# Side-chain swaps in a minibinder against a TetR family regulator

The surface this binder covers is built almost entirely of helices, with leucine, isoleucine and valine side chains lying among polar and charged ones. It belongs to a TetR family transcriptional regulator from Mycobacteriaceae, and the binder is a helical miniprotein of 86 residues.

Target sequence: MASTNGDRRGPGRPPNPQRARERQRTLTEAAALEFAEKGYHKASITDITQRAGAGRGTFYLYFDTKRDALDAVIDSYFQRTLAAVNDTSDLSGNAGDFEQHLRTVFTRLFDMLDNSPEIMQVILREGLLDSAMTKRMFGILDLIESVNIIIIEQARVDGTITSAVDATFLAHAITGLSMAATLKAVRGELTGDAREAYIDSFIELVRSITTIPPALANS

Starting binder: MDEFEKELEEIKEEFKDDITVAGEAMLKLLYKAYMMKLDGSLKGFIKKLFLSIQKAIKGVLKENPDSEETQKIVKVMDKHADLFLN

Predicted starting complex, target first:
Amino acid sequence: MASTNGDRRGPGRPPNPQRARERQRTLTEAAALEFAEKGYHKASITDITQRAGAGRGTFYLYFDTKRDALDAVIDSYFQRTLAAVNDTSDLSGNAGDFEQHLRTVFTRLFDMLDNSPEIMQVILREGLLDSAMTKRMFGILDLIESVNIIIIEQARVDGTITSAVDATFLAHAITGLSMAATLKAVRGELTGDAREAYIDSFIELVRSITTIPPALANS
Amino acid sequence: MDEFEKELEEIKEEFKDDITVAGEAMLKLLYKAYMMKLDGSLKGFIKKLFLSIQKAIKGVLKENPDSEETQKIVKVMDKHADLFLN
Repeated sequence: MASTNGDRRGPGRPPNPQRARERQRTLTEAAALEFAEKGYHKASITDITQRAGAGRGTFYLYFDTKRDALDAVIDSYFQRTLAAVNDTSDLSGNAGDFEQHLRTVFTRLFDMLDNSPEIMQVILREGLLDSAMTKRMFGILDLIESVNIIIIEQARVDGTITSAVDATFLAHAITGLSMAATLKAVRGELTGDAREAYIDSFIELVRSITTIPPALANS
Repeated sequence: MDEFEKELEEIKEEFKDDITVAGEAMLKLLYKAYMMKLDGSLKGFIKKLFLSIQKAIKGVLKENPDSEETQKIVKVMDKHADLFLN
């Protein structure tokens, strides 16, 4: 069946902001796939736009360069990571709220890896591409660590964290273990029951650092 | 040093050894986000990042409403929000 549907746009209609955001998201996703498959240097703007079902002109509406698209791919992961860490709805004053928060964050991070594994492949492959990208990656990690420190101190004020653990150290440890989990997941590990066991073990480790045993707390 | 950076430093100097771990983290977060904005590292992301930072810092104020340190940080952050939002 031959379709005669022309993809002609309405004449002179202003861009719809929602459609513009959707097209940028589609281009960013296509870029992530091309960068993951070919690497940054071999991926071309033509390949990206062809995968996205868009013309080359559409790319330049959103990105000045291929490097801007790489930055957008990396930013999309960290935006979702920050959103997950910064969602403190679980910290509503109930006992164990910090542990539930960490479990929720891990669940969301694993969901991102399941749904968009190409983004983490790009981060691992291209995150240290040159000195500018290295500075970007370390800056983003510092931002995530700072948000975690804020969350930890709120949990201490709320009484969920009762030990004298250094908040900067704990935030660093959480970030480091999260990166280790991510590396295992990218290798195809930590699926099904193994994932839940890993999360449980992580929570138990954090609990051992954040709570004072009852005998010491009452002495 | 522009006005935003100066005001953040003034908070750090005001509290010196009395600054809390959370307060220092909040100041570092704002400094780092601003430096990354200035060098272009966060081009298409800076607005969403700043909104996340605002949520986190205002969450500290919500849990510690009498914290003079946090009140001052929130005031400076909100005063200069246009640096991040355009």

All structures are predicted, and each effect is computed from the modelled interface, not measured. Every mutant is made from, and compared with, the best design so far, called the incumbent. Swaps always refer to binder residues.

## A25Y+N64F

Swapping in A25Y+N64F is predicted to leave the binder much weaker. In the incumbent, A25 on helix 2 rests against target I149, and loop residue N64 grazes target V157. The mutant has no reliable pose. Tyrosine may be too large for a space that suits alanine, but its effect cannot be separated from that of the phenylalanine.

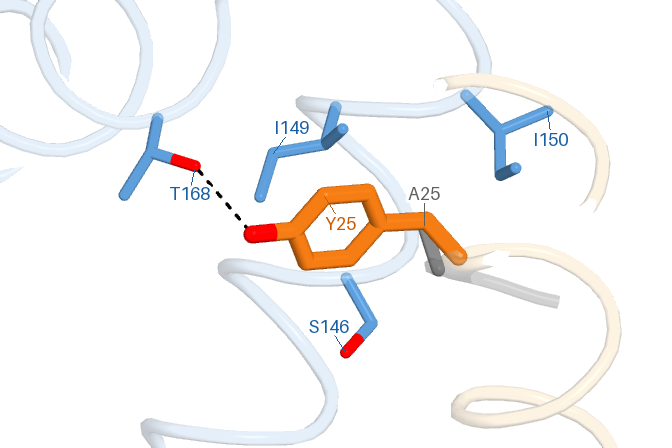
A25Y near target S146, I149, I150 and T168, with the old side chain gray, the new one orange and target residues blue. Throughout, dashed lines are the polar contacts of just the one model drawn; the text goes by what most predictions agree on, which may be fewer bonds.

## L49F

L49F is flagged for a large predicted loss of affinity. L49, on helix 3, meets target L143 in a contact between two leucines, and with phenylalanine there the binder cannot be placed with confidence. Both side chains are nonpolar, so the likely difficulty is the size and rigidity of the ring.

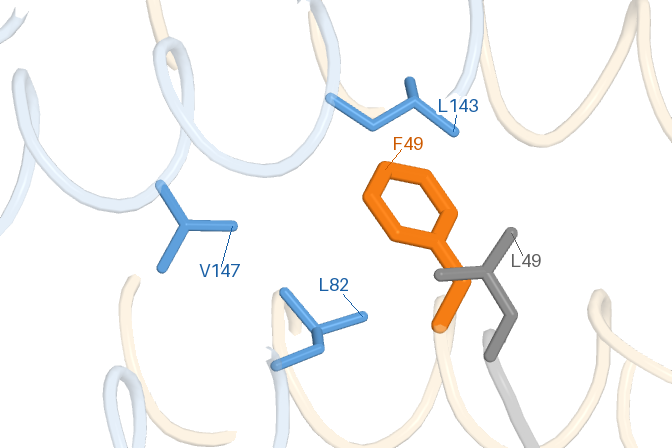
L49F with target L82, L143 and V147.

## M26L+L42E

The M26L+L42E mutant is predicted to bind far worse. M26 on helix 2 lies against target I150, and loop residue L42 against target I140. No dependable pose emerges after the swaps. Glutamate would bring a charge to a nonpolar contact, while branched leucine may fit less easily than flexible methionine. Either or both could be responsible.

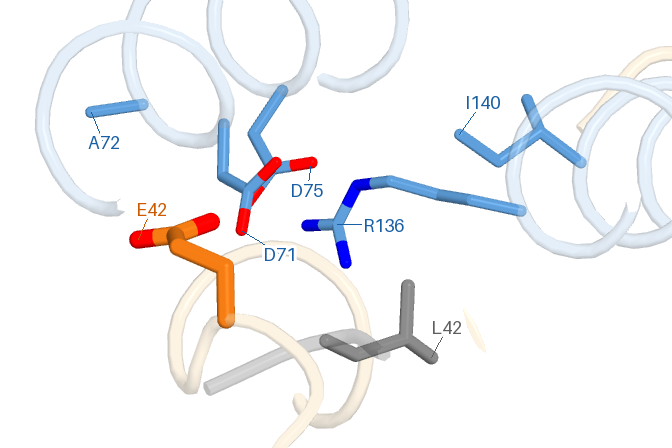
L42E laid onto the incumbent's pose, with target D71, A72, D75, R136 and I140.

## L42S+M77S

Swapping in L42S+M77S is expected to weaken binding. Serine is small and polar, a poor substitute for leucine against target I140. M77, on helix 4, has no consistent contact with the target but may support the binder's own fold. The mutant's pose is uncertain, and although both swaps at position 42 suggest a need for nonpolar bulk, neither is tested alone.

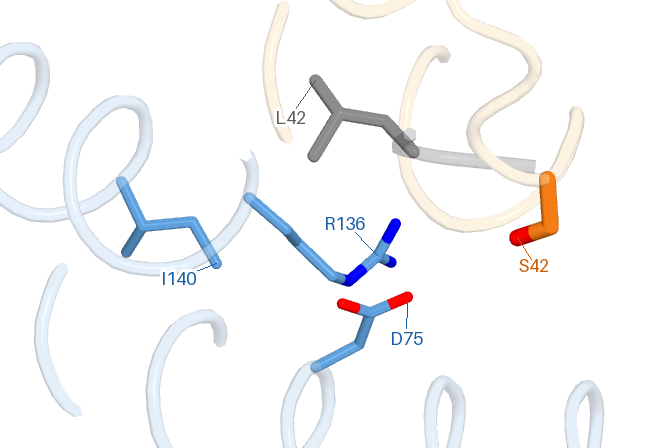
L42S laid onto the incumbent's pose, with target D75, R136 and I140.

## V21K

V21K is flagged for a steep drop in predicted affinity. V21, on helix 2, sits against target E153. A lysine could in principle pair with that glutamate, yet the mutant finds no convincing pose. The site probably depends on the compact shape of valine: a nearby opposite charge does not ensure the geometry for a salt bridge.

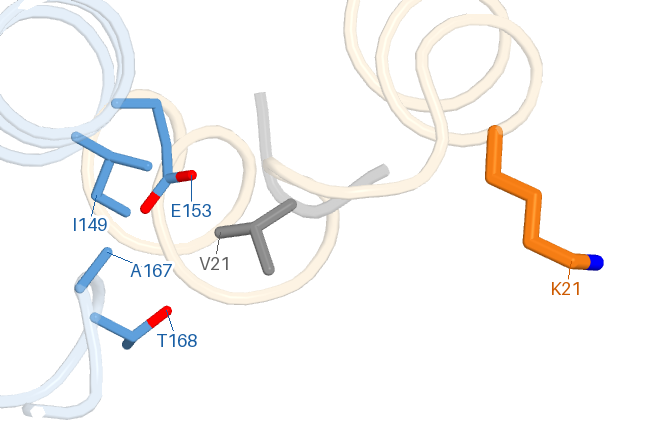
V21K laid onto the incumbent's pose, with target I149, E153, A167 and T168.

## V21A+F45D

The V21A+F45D mutant binds far worse in the prediction. Alanine shortens the side chain that meets target E153. Aspartate replaces a loop phenylalanine that spreads across target D75, Q79 and L82, and would bring a negative charge near D75. Lost packing and repulsion are both plausible, but with two swaps and no trustworthy pose the cause stays open.

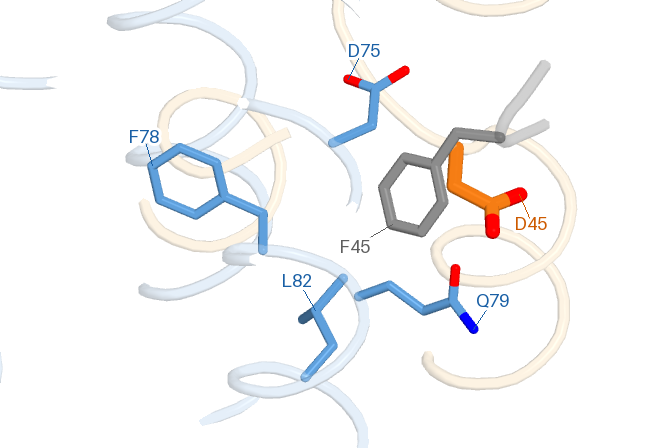
F45D laid onto the incumbent's pose, with target D75, F78, Q79 and L82.

## K32D

Swapping in K32D is predicted to make a stronger binder. K32, on helix 2, lies along target G139, D142 and L143. Aspartate gives up that packing and sits close to the like charge of D142, normally an unfavorable arrangement. The contacts do not explain the gain. K32D is carried forward as the new incumbent.

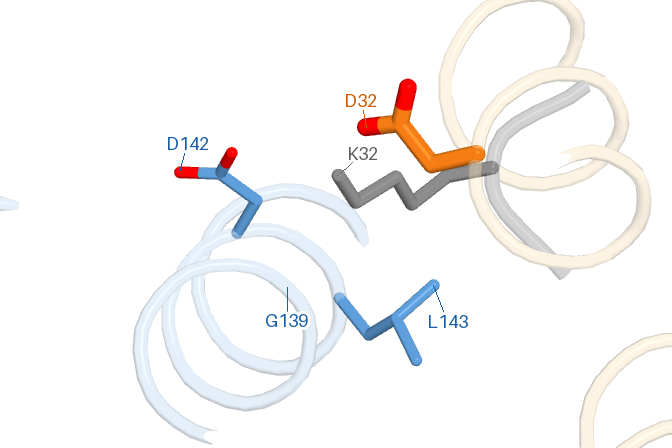
K32D with target G139, D142 and L143.

## D39S

D39S is flagged for a predicted loss of affinity. D39, on helix 2, forms a salt bridge with target K135, whereas serine only brushes target R136. Binder M36 and S41 also lose their contacts with R136. Further along, binder L29 trades target L143 for I150, and binder D32 gains a hydrogen bond to target S146. The charge pair seems to help hold this end of the helix in place.

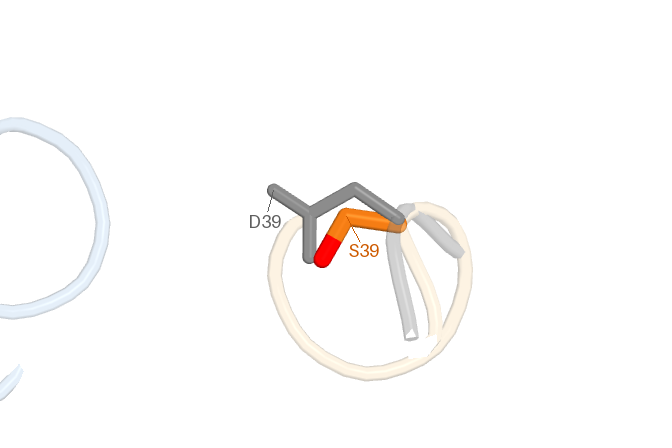
D39S with the old binder laid onto the new pose, and no target residue near enough to be drawn.

## A25T+S52D

The A25T+S52D mutant is expected to bind worse. Threonine keeps alanine's contacts with target I149 and I150. On helix 3, S52 touches target L82 and shares a backbone hydrogen bond with target N86; aspartate still bonds to N86 but leaves L82. The pose shifts, and despite some new contacts, binder M26, L29 and M36 part from target I150, L143 and R136, respectively. Either larger side chain could be displacing the binder.

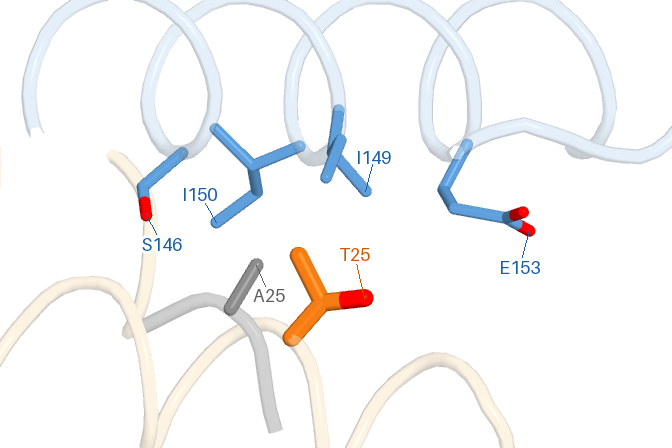
A25T with target S146, I149, I150 and E153.

## K48E+E63K

Swapping in K48E+E63K is predicted to leave the binder much stronger. Both swaps reverse a charge on helix 3. E63 sits near the like charge of target D158, whereas lysine forms a salt bridge with it and lies against target Q154. At position 48, packing against target Q79 becomes a hydrogen bond. Elsewhere, binder L42 reaches target D75, and binder S41 loses its backbone bond to target R136.

Turning repulsion into attraction is an appealing explanation, though either swap may contribute. Both join K32D in the incumbent.

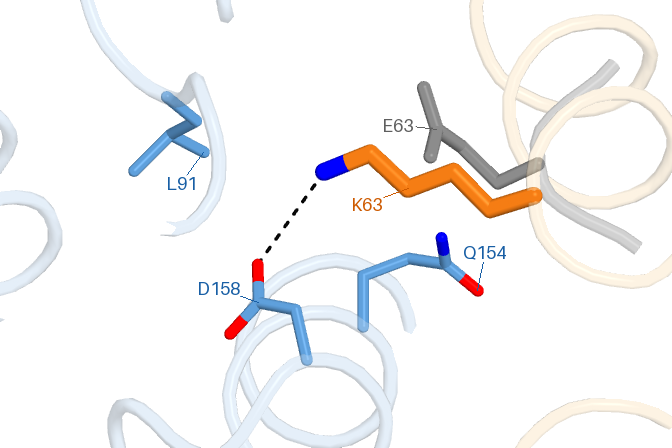
E63K with target L91, Q154 and D158.

## D32A

D32A is flagged for a large loss of computed affinity. Alanine removes the like charge beside target D142 and touches target L143, which looks helpful, but binder K28 loses its salt bridge to D142. Aspartate may help position K28, one helical turn away, as neither alanine nor lysine would. That is conjecture, and the direct contacts of position 32 do not account for the result.

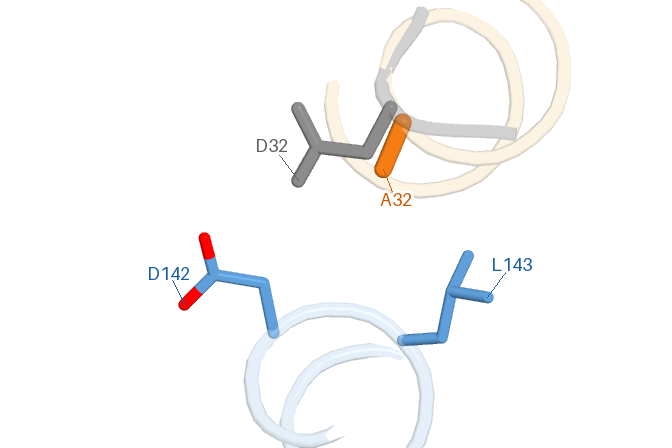
D32A with target D142 and L143.

## L29M

The L29M mutant is predicted to bind worse. L29, on helix 2, nestles among target L143, S146 and V147. Methionine keeps these neighbors and adds I150, and binder D32 now touches target L143, but binder L42 loses target I140. Longer reach may come at the price of a poorer fit elsewhere, and a flexible side chain costs more to immobilize.

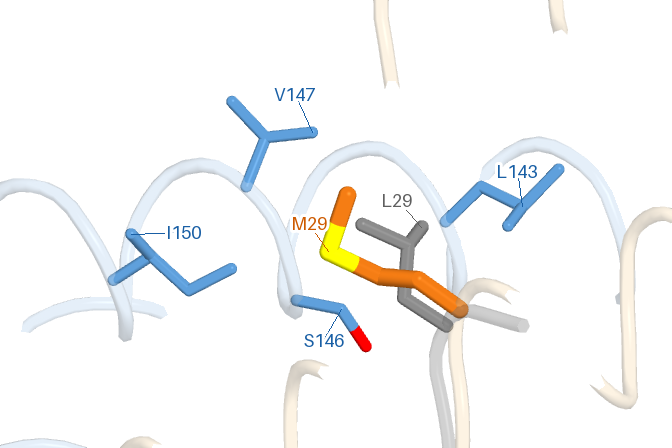
L29M with target L143, S146, V147 and I150.

## A56L

Swapping in A56L is expected to strengthen binding. A56, on helix 3, scarcely reaches target N86, while leucine extends to target V147 and I150, apparently filling spare room over a nonpolar patch. Binder F45 and L49 gain contact with target F78, and the bridge from binder D39 to target K135 is re-established. The bridge from binder K28 to target D142 disappears, so it is evidently dispensable here. A56L joins the incumbent.

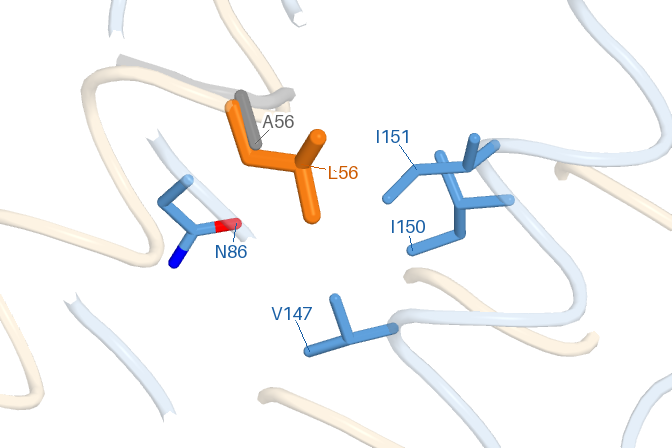
A56L with target N86, V147, I150 and I151.

## A25I+A33D

A25I+A33D is flagged for a severe predicted loss of affinity. Both alanines are on helix 2, with A25 against target I149 and I150 and A33 just within reach of target L143. The mutant cannot be positioned reliably. Isoleucine may crowd the first site, and aspartate would put a charge beside a leucine. Every enlargement of A25 accompanies a loss, though always alongside another swap.

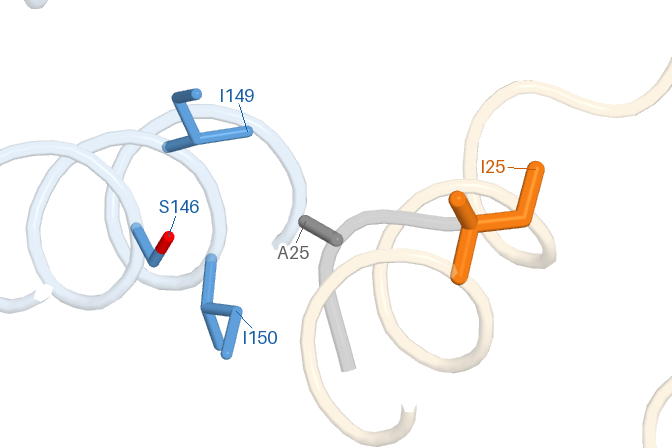
A25I with target S146, I149 and I150.

## A33L

The A33L mutant is predicted to bind about as well as the incumbent. Leucine makes fuller contact with target L143, and binder K28, M36 and S41 pick up target D142, I140 and R136, respectively. In exchange, binder F45 and L49 leave target F78, and binder S52 leaves target L82. Gains and losses appear to cancel, and the swap is not kept.

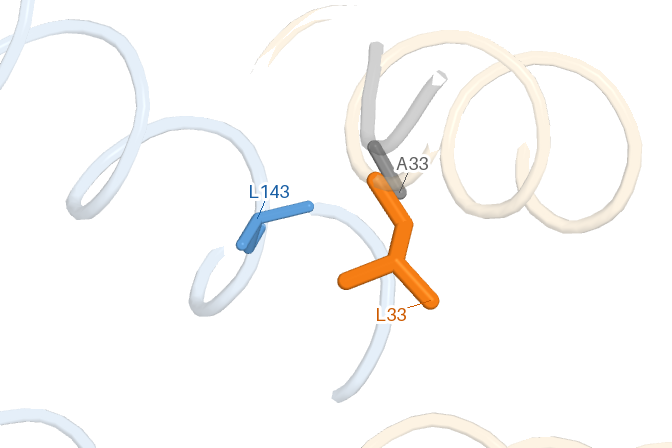
A33L with target L143.

## K63H

Swapping in K63H is predicted to leave the binder weaker. Histidine rests against target Q154 but lacks lysine's salt bridge to target D158. Among other adjustments, binder L49 loses target F78 and binder V60 loses target Q154. Histidine is shorter and mostly uncharged at neutral pH, so this single swap supports the inference that position 63 benefits from a positive charge able to reach D158.

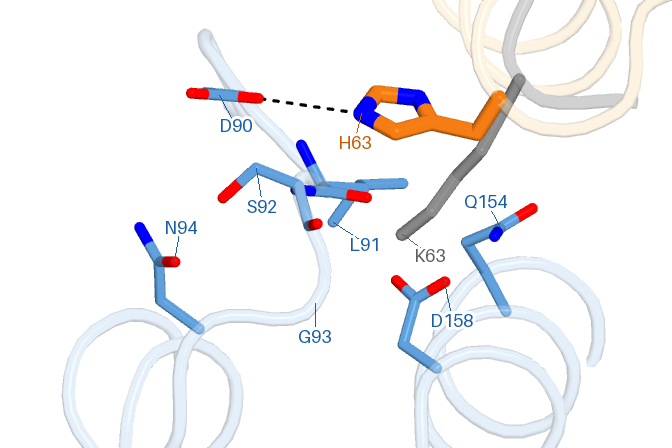
K63H with target D90, L91, S92, G93, N94, Q154 and D158.

## K32D+K48E+A56L+E63K

The best design of the series carries these four swaps. Its interface is modelled with confidence, and its predicted binding is far better than that of the starting binder.

Final binder: MDEFEKELEEIKEEFKDDITVAGEAMLKLLYDAYMMKLDGSLKGFIKELFLSIQKLIKGVLKKNPDSEETQKIVKVMDKHADLFLN

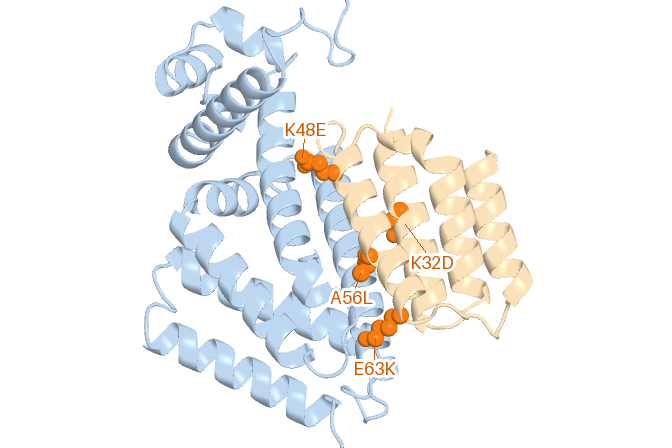
The final complex, with the target pale blue, the binder pale orange and side chains that differ from the start as orange spheres.

## What this target wants from a binder

The predictions favor a closely fitted nonpolar center. Binder M26, L29, L49 and L56 cover target L143, V147 and I150, while binder L42 and F45 extend the patch over target I140 and F78. Leucine is preferred to methionine at 29, to phenylalanine at 49 and to alanine at 56. Compact side chains appear to suit positions 21 and 25, although the evidence for 25, 26, 42 and 45 comes only from paired swaps.

Around this center, the predictions favor complementary polar groups: aspartate at binder position 39 for target K135, lysine at 63 for target D158 and, less certainly, glutamate at 48 for target Q79. They also prefer aspartate to lysine or alanine at 32, despite the nearby target D142.

The changes to avoid, by the same predictions, are lysine at 21, removal of the charges at 32, 39 or 63, and probably added bulk at 25 or polar side chains at 33, 42 and 45. Extra contact alone is a poor guide, since it brings no predicted benefit at 29 or 33, where packing elsewhere is lost in return.